# Shaping a minibinder against NrdH-redoxin

The target is NrdH-redoxin from Actinomycetota: MRPWLCPAVTAHEPSSPGSPGSPAPAAPVPTPDVTVYWRPGCPFCTSLFRQLERAEVEHTRVNIWEDPEAAAVVRSIARGNETVPTVVVGGPGGVGLVNPNVAEILAAAGHR

The starting design is an 88-residue minibinder: GPSSKERAERYIRLALKVREKYLKGKISYRKAKIMIFNALNPYSDDAQVEIIRALLEDDKIKSYDELKEEAKEEFEEYEEELLELFEQ

The two are predicted to dock like this:
Amino acid sequence: MRPWLCPAVTAHEPSSPGSPGSPAPAAPVPTPDVTVYWRPGCPFCTSLFRQLERAEVEHTRVNIWEDPEAAAVVRSIARGNETVPTVVVGGPGGVGLVNPNVAEILAAAGHR
Amino acid sequence: GPSSKERAERYIRLALKVREKYLKGKISYRKAKIMIFNALNPYSDDAQVEIIRALLEDDKIKSYDELKEEAKEEFEEYEEELLELFEQ
């Protein structure tokens, strides 16, 4: 009854587990590659930025109104819409999250 | 994260707060339209148009792109006021 009241939010689990159990030379732990697509005027984007800063989560902010290719990335994740904030974790082709909170971003990063 | 119901309630509640200010004469029609458009970001492009038409009773709103172009012209001034309403 309320499809317009329920924005599509899908978190997918595409990650592969590592190979635990062997001592190996320490590799640098990958820093999560968190990219936040946003646009001016969006209060949920600003709220997410504040939450990420409080959690000390490094992230890159990309304004889709200034970058048509960034808007296209968002549309590819958000069923053709310019829904923001939209977050990609793990670099290009990584896990796409529509309107996530920080806990969802961290969960995606922890599996990456 | 919050449930789908909780998220939907937040977006609509924010839009309704803006509509209330408009109906009380506190803000102009144009400002209300842009602020409601900004409050409905998480919705699909078409859903935003339909909801805004319904909330403001204005069938002259034709498209998402029309709303987007209007919002680009005046986004900075309205952002702080919308954030204050969101945080109430």
């Amino acid at each position: 009854m309320r499809p317009w009241l329920c924005p599509a939010v899908t978190a997918h689990e595409p990650s592969s587990p590592g190979s635990p159990g062997s001592p190996a030379p320490a590799a640098p732990v990958p820093t999560p590659d968190v990219t936040v697509y946003w646009r001016p005027g969006c209060p949920f984007c600003t709220s997410l930025f504040r939450q990420l800063e409080r959690a000390e989560v490094e992230h890159t902010r990309v304004n889709i109104w200034e970058d048509p290719e960034a808007a296209a990335v968002v549309r590819s994740i958000a069923r053709g819409n310019e829904t923001v904030p939209t977050v990609v974790v793990g670099g290009p082709g990584g896990v796409g999250l529509v309107n996530p909170n920080v806990a969802e971003i961290l969960a995606a990063a922890g599996h990456r | 994260g919050p449930s789908s119901k909780e998220r939907a309630e937040r977006y609509i509640r924010l839009a309704l707060k803006v509509r209330e200010k408009y109906l009380k004469g506190k803000i102009s029609y144009r400002k209300a339209k842009i602020m409601i458009f900004n409050a409905l970001n998480p919705y699909s492009d078409d859903a935003q148009v339909e909801i805004i038409r319904a909330l403001l009773e204005d069938d002259k709103i034709k498209s998402y792109d029309e709303l987007k172009e209007e919002a680009k012209e005046e986004f900075e001034e309205y952002e702080e006021e919308l954030l204050e309403l969101f945080e109430q």

Every structure here, and every verdict on whether a mutation helps, harms or preserves binding, is computed rather than measured.

## The binder's second, third and fourth helices

What happens when binder aspartate 45 goes to serine and lysine 72 to phenylalanine? The pair ranks lower than the start. Asp45 forms a salt bridge with target Arg75 and hydrogen bonds with target Asn81 and Glu82, whereas Ser45 holds no lasting contact. Phe72 rests on target Trp65 as the lysine did. Position 45 is the likelier cause, but this step cannot separate the two.

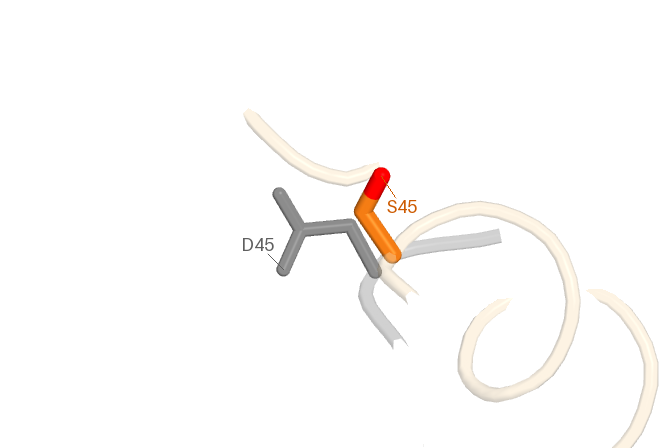
Aspartate 45 to serine, with the old binder overlaid on the new pose: the old side chain is gray, the new one orange, and target residues, otherwise blue, are too distant to appear. Each close-up shows one of several predicted models, with close polar atoms joined by dashes; only those that persist from model to model count as bonds in the text.

What about binder asparagine 38 to aspartate? The calculation strongly disfavors it. Asn38 hydrogen-bonds to target Arg39 and lies against target Gly41. Asp38 makes a salt bridge with that arginine, but the binder shifts and loses other contacts, including its salt bridge to target Arg75. One new charge pair apparently cannot repay those losses.

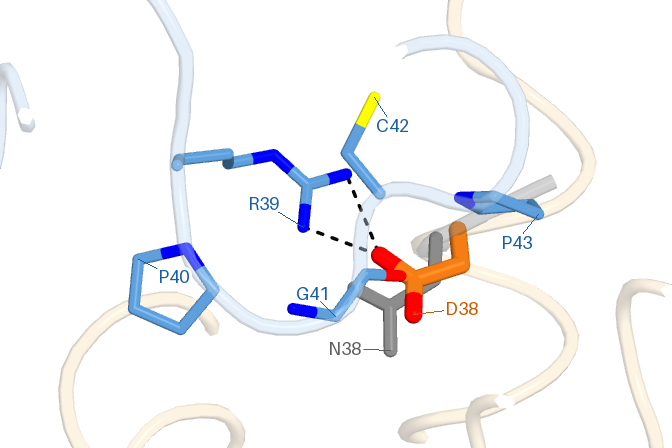
Asparagine 38 to aspartate, beside target Arg39 through Pro43.

And asparagine 38 to tryptophan? This also ranks far lower. The ring still meets target Gly41, but the hydrogen bond to target Arg39 disappears. Both results suggest that this site prefers a small, neutral, polar side chain.

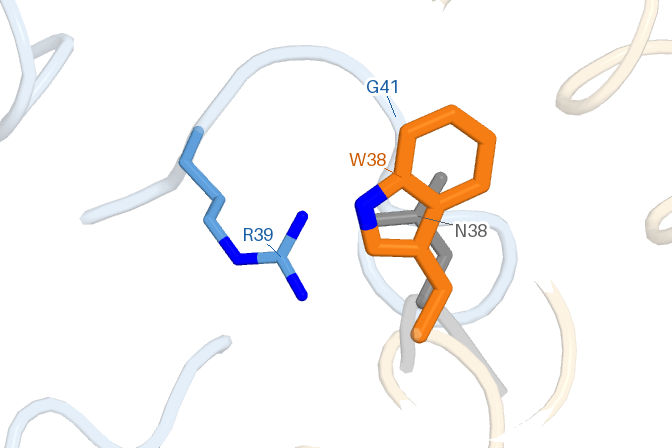
Asparagine 38 to tryptophan, with target Arg39 and Gly41.

Does changing binder phenylalanine 75 to tyrosine matter? The ranking hardly moves, so the start remains the best design so far. Either ring sits against target Pro40 and Trp65, and tyrosine's extra contact with target Gly41 brings no evident benefit.

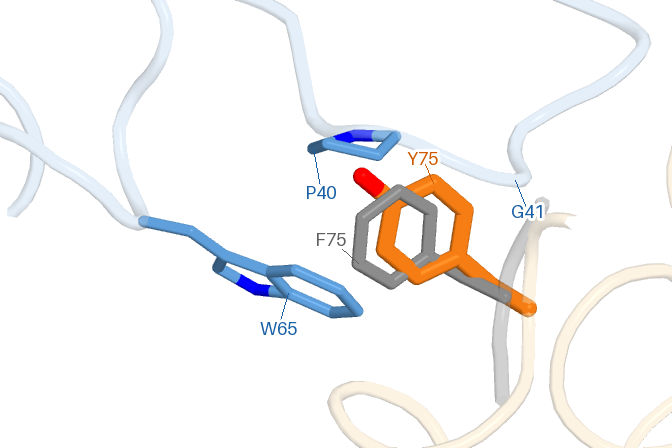
Phenylalanine 75 to tyrosine, with target Pro40, Gly41 and Trp65.

How does binder alanine 47 to proline fare? It is predicted to destabilize the complex severely. Ala47 has no persistent contact with the target, yet the variant cannot be placed reliably. Proline lacks the backbone hydrogen that helices rely on, so it may distort the third helix, which carries binder Asp45.

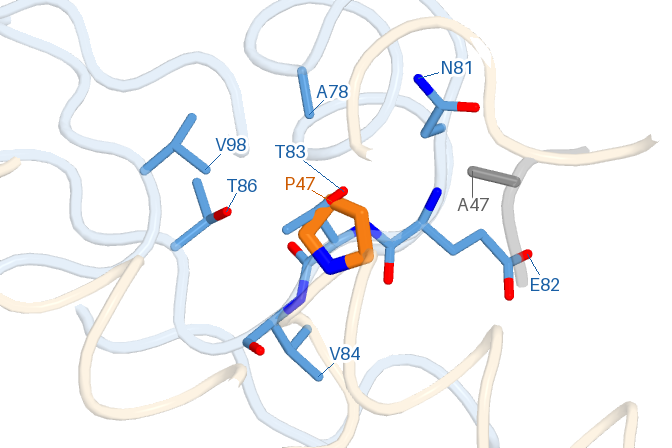
Alanine 47 to proline, overlaid on the earlier pose near target Asn81, Glu82, Thr83 and Val84.

What if binder lysine 68 goes to glycine and leucine 83 to glutamate? The design ranks far lower. Lys68 normally lies along target Trp65 and pairs with target Glu82, while Leu83 covers target Pro43 and Thr46. The variant yields no trustworthy arrangement of the complex, so its contacts are unknown. Removing one side chain and charging a hydrophobic contact could each contribute.

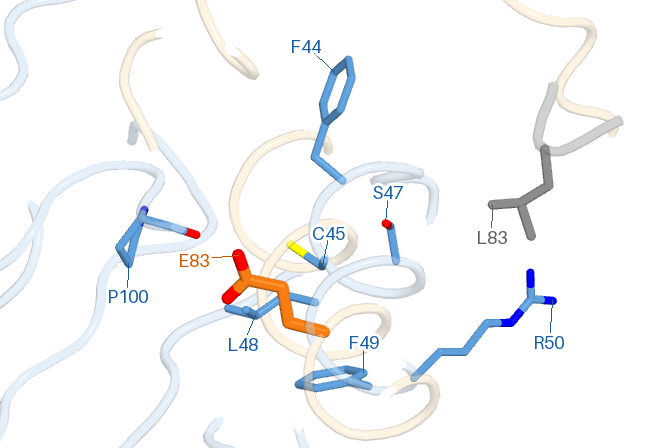
Leucine 83 to glutamate, overlaid on the earlier pose near target Phe44, Ser47 and Arg50.

## Around the target's Trp65 and Asn81

Where does binder phenylalanine 75 to serine land? It ranks higher and becomes the best design so far. Serine still touches target Trp65 but gives up target Pro40, which binder Glu76 now meets. Since tyrosine made no difference here, a ring seems unnecessary, and a smaller residue may let its neighbors settle against the target.

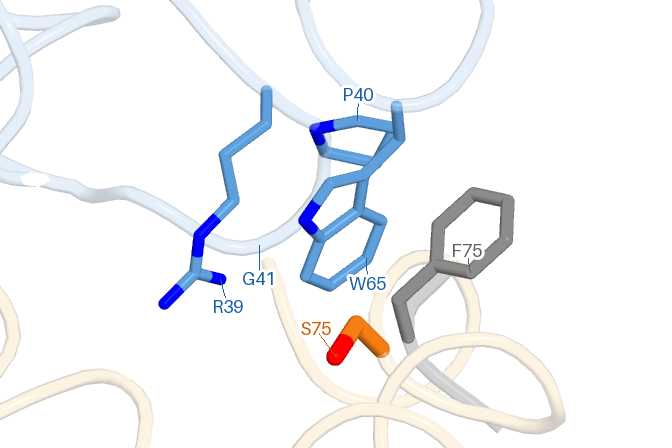
Phenylalanine 75 to serine, with target Arg39, Pro40, Gly41 and Trp65.

With Ser75 carried forward, what does binder phenylalanine 37 to arginine do? It is heavily disfavored. Phe37 only grazes target Arg39 and Trp65. Arg37 brushes just Arg39, and the binder changes position. Repulsion between the arginines is plausible, although such faint contacts explain little.

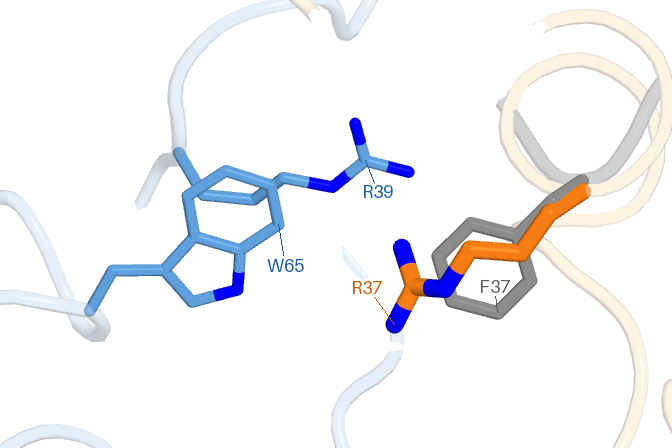
Phenylalanine 37 to arginine, with target Arg39 and Trp65.

How about binder aspartate 45 to glutamine? The calculation favors it, and Gln45 joins Ser75 in the best design so far. Glutamine gives up the salt bridge to target Arg75 but, unlike serine, keeps the backbone-mediated hydrogen bonds with target Asn81 and Glu82. Reaching this loop may matter more than charge. The contacts do not explain the gain itself, since binder Asn41 and Tyr64 also lose hydrogen bonds.

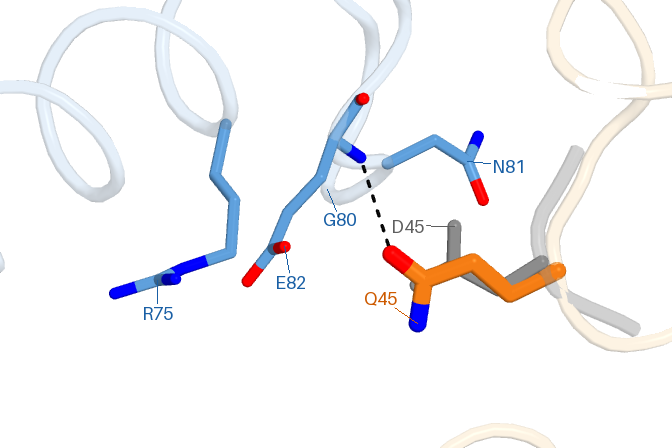
Aspartate 45 to glutamine, with target Arg75, Gly80, Asn81 and Glu82.

## Along the binder's fourth helix

What follows from binder leucine 82 to serine? The predicted complex is much less stable. Both residues touch target Pro43, but a small hydroxyl-bearing side chain probably covers that nonpolar ring less well. Binder Gln45 also stops packing against target Asn81, and new contacts elsewhere do not compensate.

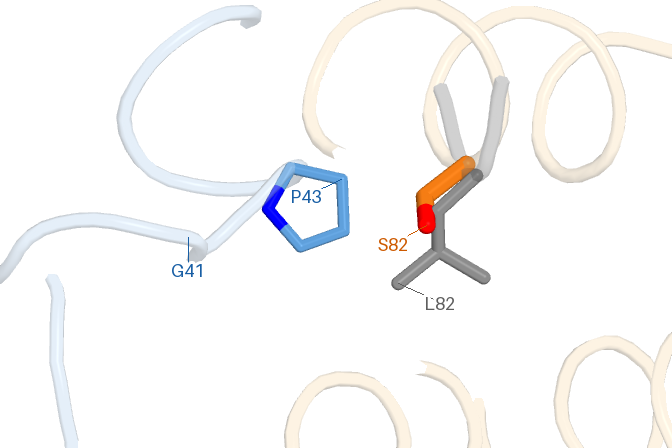
Leucine 82 to serine, with target Gly41 and Pro43.

How do binder lysine 68 to isoleucine and glutamate 79 to lysine perform together? They rank far below the best design so far. Ile68 keeps target Trp65 but cannot form the salt bridge with target Glu82. Lys79 loses the glutamate's hydrogen bonds to target Thr46 and the backbone of target Gly41, and binder Gln45 lets go of its loop. These polar losses probably matter, though neither mutation can be singled out.

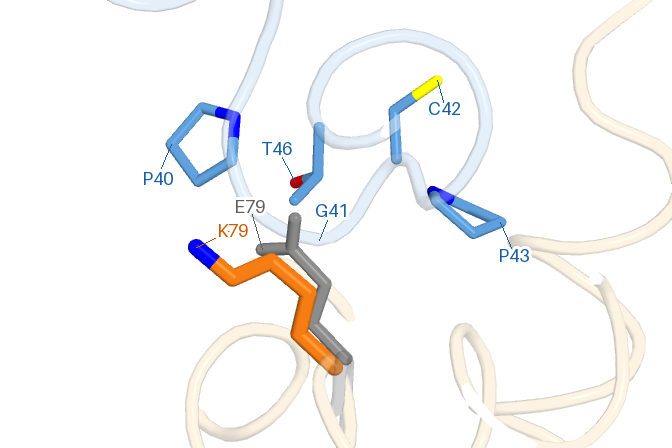
Glutamate 79 to lysine, with target Pro40 through Pro43 and Thr46.

## The binder's loop beside target Thr83 and Val84

What is the effect of binder tyrosine 43 to methionine? The ranking is essentially unchanged, and tyrosine stays. Either residue only skims target Thr83, which suggests that this side chain contributes little to the interface.

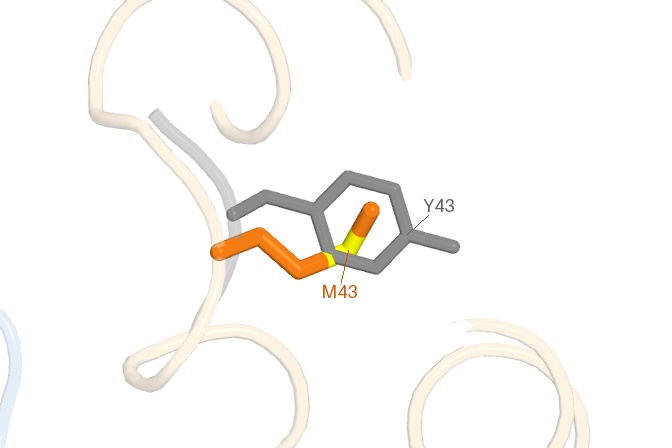
Tyrosine 43 to methionine, with no target residue near enough to draw.

And binder asparagine 41 to alanine? This step also comes out about level and is not kept. In the best design so far, Asn41 hydrogen-bonds to the backbone of target Val84. Alanine instead nestles against target Cys42, perhaps an even trade of polar for nonpolar contact.

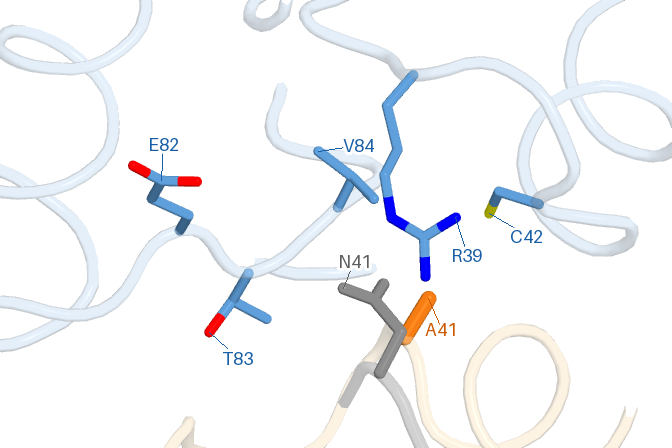
Asparagine 41 to alanine, with target Arg39, Cys42 and Glu82 through Val84.

## The target's Phe44 helix and nearby loops

What comes of binder phenylalanine 37 to glutamine with phenylalanine 86 to methionine? The combination ranks lower. Gln37 stays at the fringe of target Arg39 and loses a faint contact with target Trp65. Met86 touches target Pro43 as well as Phe44, the old ring's partner. Losing an aromatic pairing may cost something, but either mutation could be responsible.

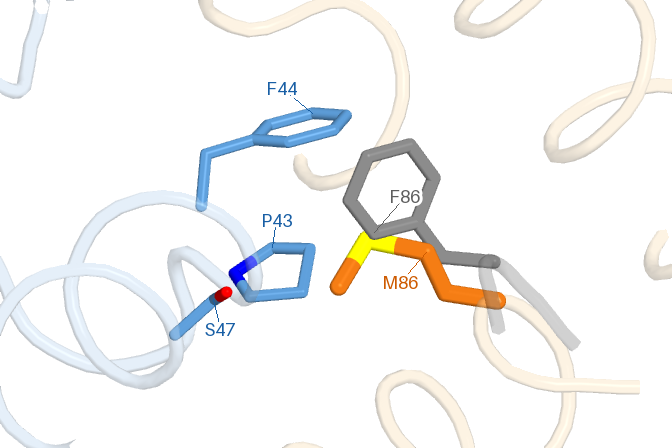
Phenylalanine 86 to methionine, with target Pro43, Phe44 and Ser47.

What if binder leucine 14 goes to methionine and leucine 83 to histidine? The pair is predicted to destabilize the complex greatly. Met14 keeps target Phe44 and adds Pro43. His83 keeps target Pro43 and Thr46, reaches Ser47 and hydrogen-bonds to Arg50. The added contacts do not explain the drop, though the leucines may simply fit better.

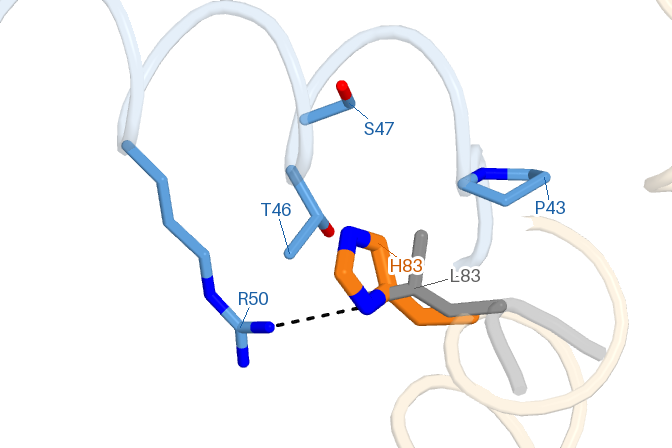
Leucine 83 to histidine, with target Pro43, Thr46, Ser47 and Arg50.

How does binder lysine 68 to glycine behave alone? It is strongly disfavored. Glycine scarcely reaches target Trp65, and the salt bridge to target Glu82 vanishes. Lysine appears to do two jobs, laying its carbon chain on the ring and offering its charge to the acid. Glycine may also loosen the helix.

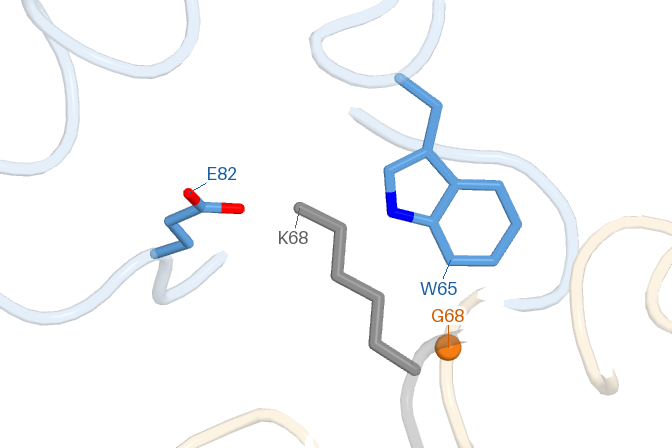
Lysine 68 to glycine, with target Trp65 and Glu82.

What about binder tyrosine 11 to leucine together with asparagine 41 to alanine? This ranks higher, and both mutations are kept. Leu11 stays against target Phe44 while giving up tyrosine's hydrogen bond to target Asn99, which binder Pro42 now touches. Ala41 meets target Cys42 and forms a backbone-to-backbone hydrogen bond with target Val84. Because alanine alone was neutral, the gain probably depends on Leu11, by itself or in concert with Ala41.

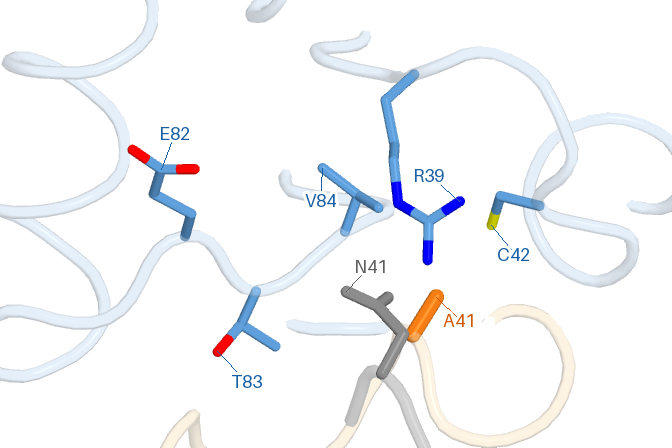
Asparagine 41 to alanine in the double mutant, with target Arg39, Cys42 and Glu82 through Val84.

## The whole interface

The best design overall carries Leu11, Ala41, Gln45 and Ser75, and ranks far above the start with a confidently predicted interface: GPSSKERAERLIRLALKVREKYLKGKISYRKAKIMIFNALAPYSQDAQVEIIRALLEDDKIKSYDELKEEAKEESEEYEEELLELFEQ

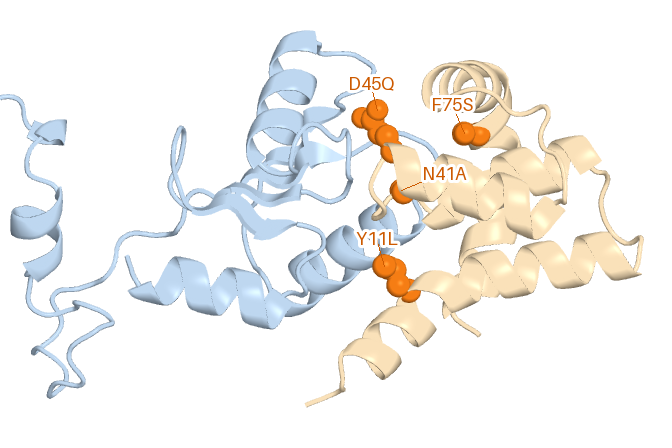
The final complex, with the target pale blue, the binder pale orange and side chains that differ from the start as orange spheres.

The predictions favor a hydrophobic cover over target Pro43 and Phe44, supplied by binder Leu11, Leu14, Leu82, Leu83 and Phe86. The clearest evidence is for Leu82, since the others changed only in pairs.

Around that patch, they favor specific polar partners on the binder: a neutral amide at 38 for target Arg39, glutamine at 45 for the target's Asn81 and Glu82 loop, and lysine at 68 for target Trp65 and Glu82. Binder Glu87 pairs with target Arg50, though its contribution is untested. Small residues also have a place, with serine preferred to a ring at binder position 75 and alanine tolerated at 41.

On the binder, the calculations argue against proline at 47, glycine at 68, serine at 82, arginine at 37, and aspartate or tryptophan at 38. They also caution against trusting an extra contact or salt bridge without checking what happens to the rest of the interface.